# Designing a minibinder against a nucleotidyltransferase

The target is a nucleotidyltransferase with the sequence: MGTAGDDTDATAGEVYANPHNTPWHREIAEGNTVLRTQVGSGLHGVTVEGTDDRDEMGVCIEPPSCVIGLDRFEQYQYRTQPEGARSGAGDLDLTIYSLRKWARLAAAGNPTVLLLLFVPPEEIVEIDWPGRELQANADLFLSRDAGIRFTGYLDAQRDRMLGLRSRRTNRPELIEKYGLDTKFAYHAVRLGIQGVELLSTGRITLPMAEPSRTWLRDLRVGKVDKQTVLDTIGDLRDQLVTLTDAADLPRRPDQHRINDWLVSVYTRWWNSAAR

The starting design is a 75-residue minibinder: MSEAEREILEAAEQFRKKYPRYPMLGFLLLQLAGDDEEAMRVIAELARRYASSDEDPNELIVEVARFLRRKRRRR

Predicted structure:
């Protein structure tokens, strides 16, 4: 789950060269990171002892050659384990997006990248003034389109927890033991709670508050019966759909305001780096 | 536990009994109230109203969301 800002790592378990993990990508990302944070279960406060990896996400401001020029930099990806291998305890998964790419995904309502806007100082690994501006201007990226994306992500997780998607994503041992894949069930419920909060308040509380945190941990370890999980997901989905229609947010983000901010922050960063 | 927090939890238990298809409504209300005393008080009052009425529980979240967005705009 530390791969690029959608969970569609299509790697079939074989090790492949990662085109986003070259010395050039690392140099750009590490030299220009403006916000880098923990994400994943550690950020949400729902880790299960001995099983979780560390996931990190960041944003960098790529140089002019990558924006105005002909070079292509969208993201840097790094994993301590081989590409395609599952992450485990002691592993790090890191994705650092260009700010342009991050902003496009955030404006589209991507539930994963939007989390970066709300990460508390305790979970920030690295931050510079553009990262502080990004978090201070979270409203630029919020819209009712996020409701559509949260609902779709929730639906995908629900399908996966029931074994209805891809054999590659199935965990048959969990389905046999509990009647559902409790990790995907946890993600579906988490997305529902956070989507409702985002649409209602314009923010996501991280780590998650009690009693949600304890409930989600119990779910991850199989302590919540299947019917309760299904009813919970249905409830949250209904609330997401209702709020997508009724929330006091714009239908879509204002692209002109986003562009103005992006141009300003890139220009100021490039000018300060020329010093 | 504050009095408003207790009221939200009491309403949540009433919702669980009255609307078994809405098991997360109380958790959502607590999440949305956060540590904000004004929000807790308003959400507790709305929760009591919906727990004792025939109003559609889906509308409770909408009313809460409208209140929270108006509160944020006052900043």
């Amino acid at each position: 789950m530390g791969t690029a800002g959608d969970d569609t790592d299509a790697t079939a378990g074989e090790v492949y060269a990662n085109p986003h993990n070259t010395p050039w990508h690392r140099e750009i990302a590490e030299g220009n990171t403006v916000l880098r944070t923990q994400v994943g279960s550690g950020l949400h406060g729902v880790t299960v002892e001995g099983t979780d990896d560390r996931d990190e996400m960041g944003v960098c401001i790529e140089p002019p050659s990558c924006v105005i020029g002909l070079d292509r930099f969208e993201q840097y990806q790094y994993r301590t384990q081989p590409e395609g291998a599952r992450s485990g305890a002691g592993d790090l998964d890191l994705t650092i997006y260009s700010l342009r790419k991050w902003a496009r995904l955030a404006a589209a309502g991507n539930p994963t990248v939007l989390l970066l806007l709300f990460v508390p100082p305790e979970e920030i690994v690295e931050i510079d003034w553009p990262g502080r501006e990004l978090q201070a201007n979270a409203d630029l990226f919020l819209s009712r389109d996020a409701g559509i994306r949260f609902t779709g992500y929730l639906d995908a997780q629900r399908d996966r927890m029931l074994g209805l998607r891809s054999r590659r994503t199935n965990r048959p041992e969990l389905i046999e033991k509990y009647g559902l894949d409790t990790k995907f069930a946890y993600h579906a419920v988490r997305l529902g709670i956070q989507g409702v909060e985002l649409l209602s308040t314009g923010r996501i509380t991280l780590p998650m508050a009690e009693p949600s945190r304890t409930w989600l941990r119990d779910l991850r370890v199989g302590k919540v019966d299947k019917q309760t999980v299904l009813d919970t997901i249905g409830d949250l989905r209904d609330q997401l759909v209702t709020l997508t229609d009724a929330a006091d947010l714009p239908r879509r983000p204002d692209q002109h305001r986003i562009n103005d901010w992006l141009v300003s922050v890139y220009t100021r960063w490039w000018n300060s780096a020329a010093r | 536990m504050s009095e408003a927090e207790r009221e939200i939890l009491e309403a949540a238990e009433q919702f669980r009994k009255k609307y078994p298809r809405y098991p997360m409504l109380g958790f959502l209300l607590l999440q949305l109230a956060g540590d904000d005393e004004e929000a807790m008080r308003v959400i507790a009052e709305l929760a009591r109203r919906y727990a004792s009425s025939d109003e559609d529980p889906n509308e409770l979240i909408v009313e809460v969301a409208r209140f929270l967005r108006r509160k944020r705009r006052r900043r």

All structures and outcomes described here are computed, and none has been confirmed by experiment.

Design 1. The mutation F27->Y adds a hydroxyl to a ring in the binder's second helix that rests against the target's P211 and W215. Predicted affinity is essentially unchanged. Tyrosine keeps both contacts, and the binder's I61 picks up the target's V196. The hydroxyl finds no hydrogen-bonding partner on the target, which may explain why it adds nothing. The starting design is retained.

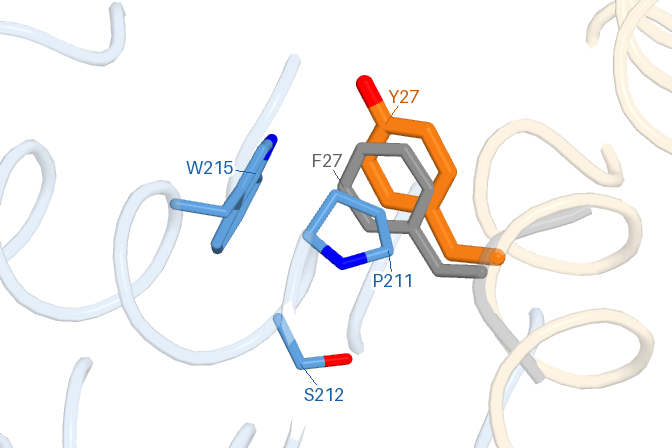
F27->Y beside the target's P211, S212 and W215, with the old side chain in gray, the new one in orange and target residues in blue. Only one of the repeated predictions is pictured each time, with dashes for its possible hydrogen bonds; the text goes by what most predictions agree on, which may be fewer bonds.

Design 2. F27->L replaces the same ring, which lies on the target's P211 and W215, with a smaller aliphatic side chain. This design is predicted to bind better. Leucine holds P211 but lets go of W215; elsewhere, the binder's I61 reaches the target's V196 and its P23 leaves T232. A nonpolar contact with the proline seems sufficient here, although the contacts do not explain the gain. L27 is carried forward.

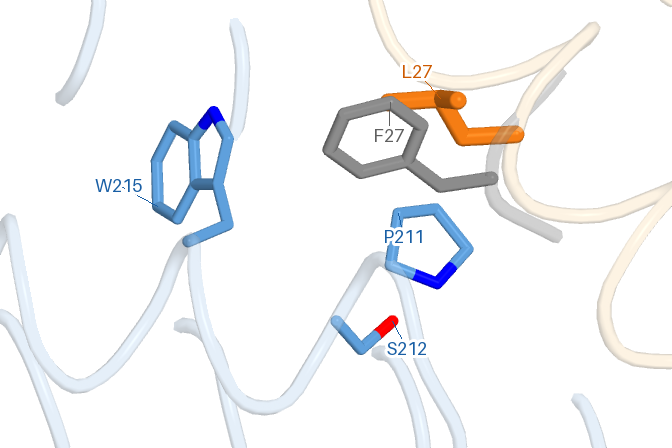
F27->L with the target's P211, S212 and W215.

Design 3. N58->D puts a negative charge in the binder's fourth helix, where asparagine forms a hydrogen bond with the target's Q239. The mutation is computed to be unfavorable. The bond disappears, and aspartate only grazes the target's T242. Unlike asparagine, a charged aspartate cannot donate a hydrogen bond, and it may also be repelled by this acidic target helix, which carries D235 and D238. N58 stays.

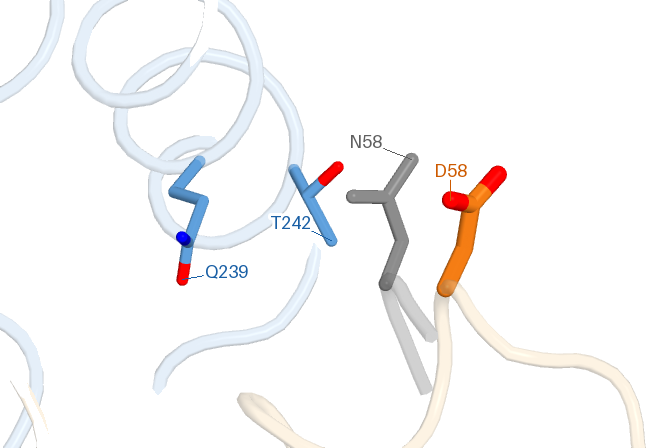
N58->D with the target's Q239 and T242.

Design 4. Two mutations are made together, Y22->V and A65->S. The binder's Y22 lies in a loop against the target's D235, and A65, in the fourth helix, meets the target's S200. The pair underperforms in silico. Both new residues keep these partners, but the binder's P23 loses contact with D235, and the backbone of its M24 no longer hydrogen-bonds to that residue. The valine may disturb the loop, or the serine may be too polar for its site; the effects cannot be separated. Neither is kept.

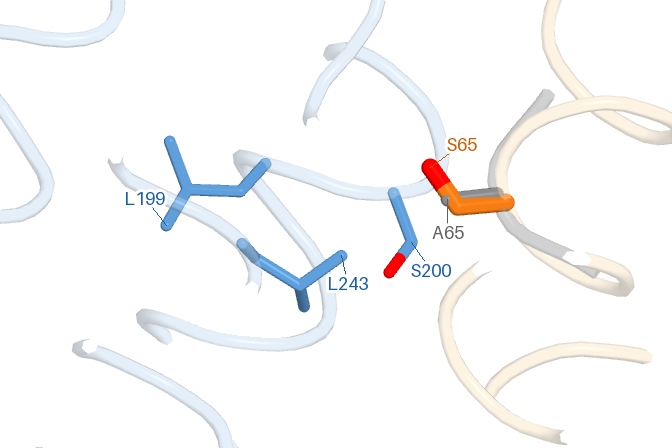
A65->S with the target's L199, S200 and L243.

Design 5. R73->P alters a residue near the binder's C-terminus that forms a salt bridge with the target's D248. Predicted affinity stays about the same. Proline makes no lasting contact with the target, and the binder's R72 loses a hydrogen bond to the backbone of the target's T201. The salt bridge is probably worth little, as is common for exposed ion pairs that compete with water. Design 2 remains the best design so far.

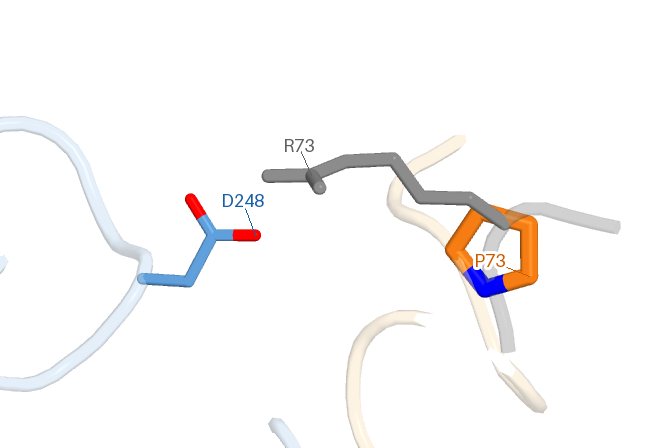
R73->P with the target's D248.

Design 6. L27->Y is combined with R73->L, replacing the leucine that touches the target's P211 and the arginine that pairs with its D248. The combination is predicted to destabilize the complex. Tyrosine still meets P211, L73 has no stable partner, and the binder's R69 draws away from the target's S200 and T201. Designs 1 and 2 suggest that tyrosine gives up leucine's advantage, but R73->L may contribute too. Both mutations are discarded.

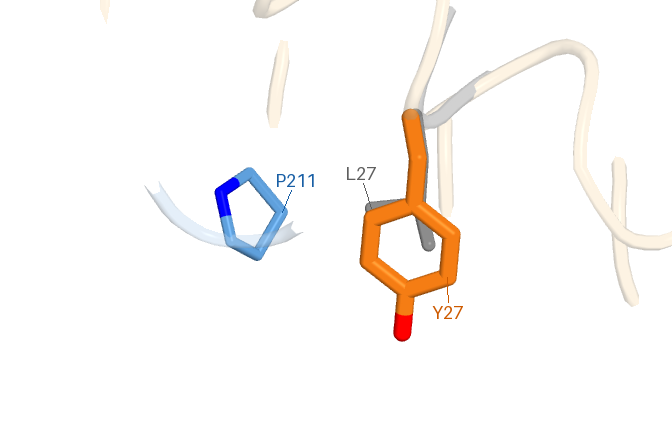
L27->Y with the target's P211.

Design 7. M24->F changes a residue at the start of the binder's second helix. The methionine lies among the target's I193, T232 and L236, and its backbone hydrogen-bonds to D235. Predicted affinity is higher. Phenylalanine preserves these interactions and also presses against the target's W215 and D235. A broad, rigid ring probably fills this largely hydrophobic site better than a flexible methionine. The gain comes even though the binder's N58 and R72 lose hydrogen bonds to the target's Q239 and T201, respectively. This becomes the best design so far.

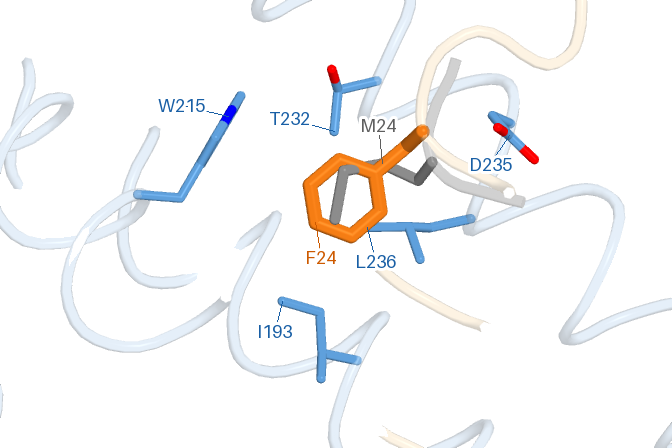
M24->F with the target's I193, W215, T232, D235 and L236.

Design 8. I61->Q and A65->S make the binder's fourth helix more polar. I61 nestles among the target's V196, Q239, T242 and L243, while A65 touches the target's S200. The design is predicted to bind far worse. Glutamine does form a hydrogen bond with Q239, and serine forms one with the backbone of S200, but the contact from position 61 to T242 is gone. The binder's F24 also slips off the target's D235 and L236, and its R21 loses a salt bridge to D238. The new bonds probably cannot repay the cost of stripping water from polar groups beside valine and leucine. The blame cannot be apportioned, and both mutations are dropped.

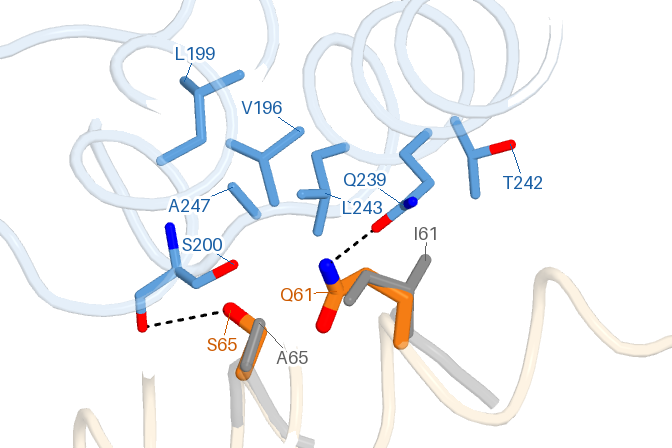
I61->Q and A65->S with the target's V196, L199, S200, Q239, T242, L243 and A247.

Design 9. L32->I is paired with R73->A. L32, in the binder's second helix, contacts the target's V196 and E197, and R73 makes the salt bridge to D248. The computed effect is neutral. Isoleucine keeps only E197 and alanine has no persistent contact, while the binder's Q31 gains a hydrogen bond to E197 and its L28 reaches the target's Q239. Small gains and losses may cancel, and the salt bridge again appears dispensable. Design 7 is retained.

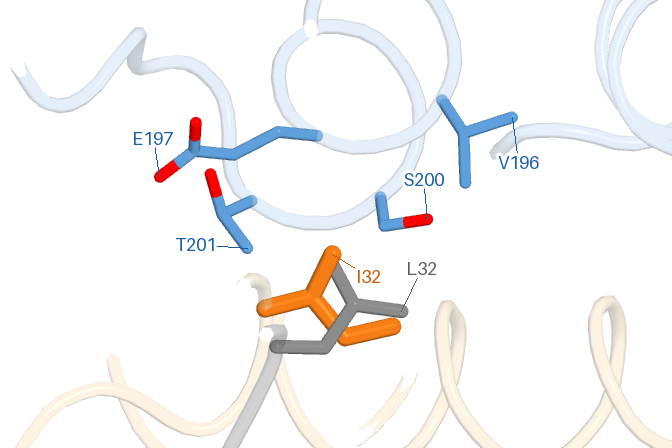
L32->I with the target's V196, E197, S200 and T201.

Design 10. L25->W places a large ring in the binder's second helix, where leucine contributes a backbone hydrogen bond to the target's D235. Predicted affinity is much lower. Tryptophan leans on the target's Q239, but the backbone bond is lost, and the binder's P23 and F24 both lose side-on contact with D235. The bulky ring probably pries the start of this helix away from the target. L25 stays.

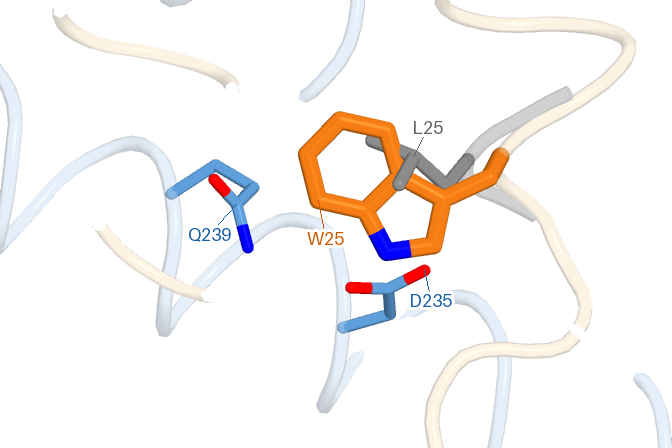
L25->W with the target's D235 and Q239.

Design 11. L32->I now accompanies R69->M. L32 touches the target's V196 and E197. R69, in the binder's fourth helix, lies along the target's S200, T201 and D248 and hydrogen-bonds to the backbones of the latter two. The pair outperforms the best design so far in silico. Methionine gives up those bonds and S200, keeps T201 and D248, and reaches the target's L249, while the binder's R73 gains a hydrogen bond to the backbone of D248. I32 again touches only E197. A flexible, nonpolar side chain may suit the surface beside L249, and design 9 hints that L32->I does little, but neither mutation is tested alone. Both are carried forward.

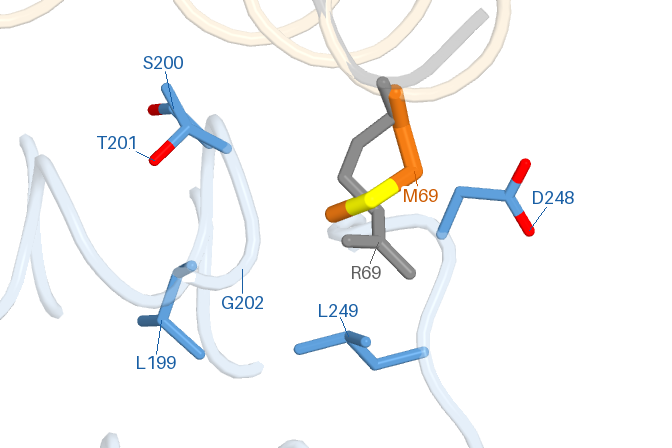
R69->M with the target's L199, S200, T201, G202, D248 and L249.

Design 12. R21->G removes the binder loop's salt bridge to the target's D238, and A65->V enlarges the residue facing the target's S200. Together they are computed to be strongly unfavorable. The binder shifts on the target, leaving G21 and V65 with only glancing contacts. Its P23 leaves the target's D231 and D235, and its F24 trades T232 for V189 and S212. Glycine may loosen the loop, valine may be too bulky for a close approach between helices, or both. Design 11 remains the best design so far.

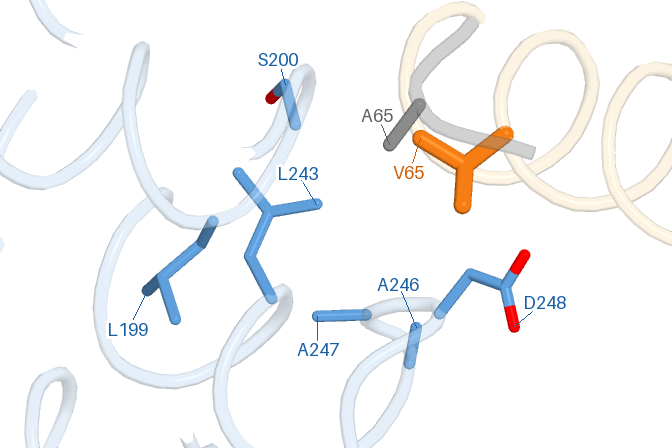
A65->V with the target's L199, S200, L243, A246, A247 and D248.

Design 13. L25->I swaps in an isomer at a binder position that now only brushes the target's D235 and Q239. The design is predicted to bind about equally well. Isoleucine makes the same faint contacts, and the binder's I61 loses the target's T242. Taken with design 10, this suggests that the position accepts a leucine-sized side chain but has no room for tryptophan. The mutation is not adopted.

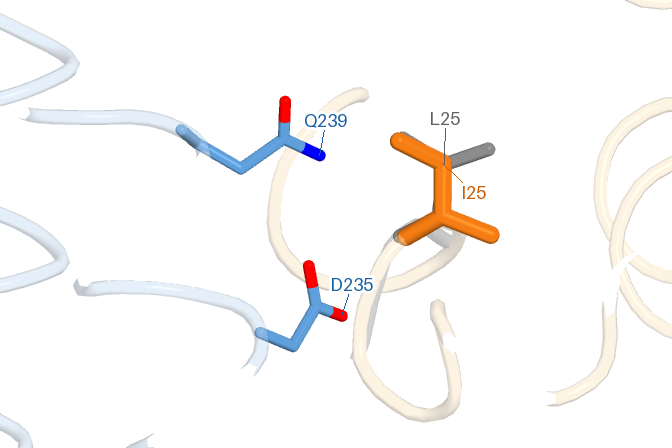
L25->I with the target's D235 and Q239.

Design 14. L27->F restores the binder's original ring where leucine now touches both P211 and W215 of the target. Predicted affinity hardly moves. Phenylalanine makes the same contacts, while the binder's Q31 loses a hydrogen bond to the target's S212. Leucine's earlier advantage therefore seems to depend on its surroundings, perhaps because the binder's F24 now also covers W215. L27 is kept.

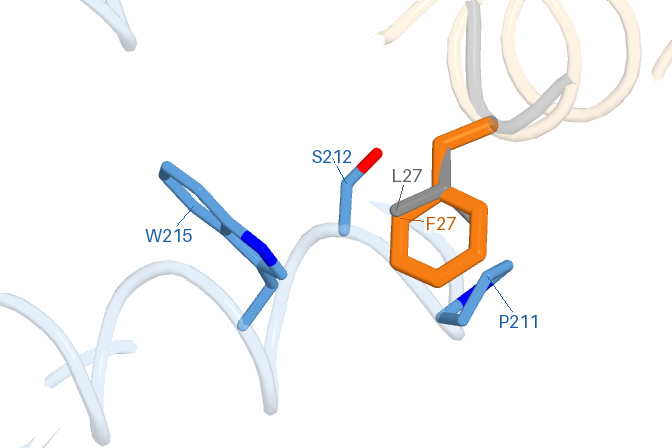
L27->F with the target's P211, S212 and W215.

Design 11 is the best overall and is predicted to bind far better than the starting design, with a confidently modelled interface. It carries M24->F, F27->L, L32->I and R69->M, giving the sequence: MSEAEREILEAAEQFRKKYPRYPFLGLLLLQIAGDDEEAMRVIAELARRYASSDEDPNELIVEVARFLMRKRRRR

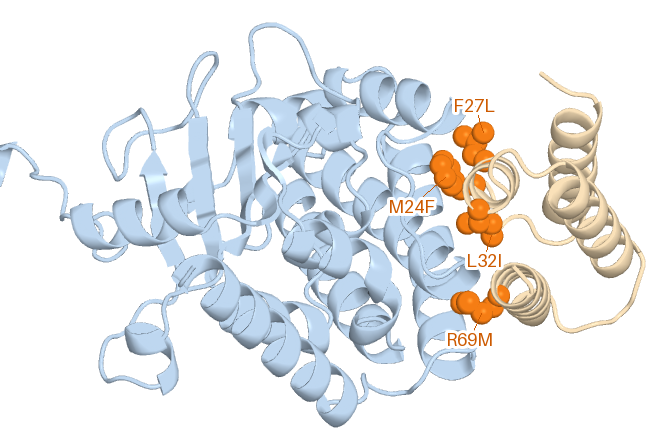
The final complex, with the target in pale blue, the binder in pale orange and side chains that differ from the start as orange spheres.

For this target, the predictions favor a nonpolar core supplied by the binder's second and fourth helices. Position 24 does best with phenylalanine against the target's I193, W215, T232 and L236. Position 27 suits leucine beside the target's P211, though phenylalanine serves as well in the final design. The binder's L28 and I61 cover the surface around the target's V196, L236 and L243, and methionine at 69, introduced along with I32, extends the interface to L249. Around this core, the binder's R21 pairs with the target's D238, its F24 backbone bonds to D235, and its Q31 bonds to E197 and S212, whereas the salt bridge from position 73 appears optional.

The predictions disfavor aspartate at binder position 58 and tryptophan at 25. They also suggest keeping R21, Y22, I61 and the small A65, although each of these is replaced only in unfavorable pairs of mutations. More generally, they argue against trading nonpolar packing for hydrogen bonds in the core, and against pulling the binder's loop and the start of its second helix away from the target's D235.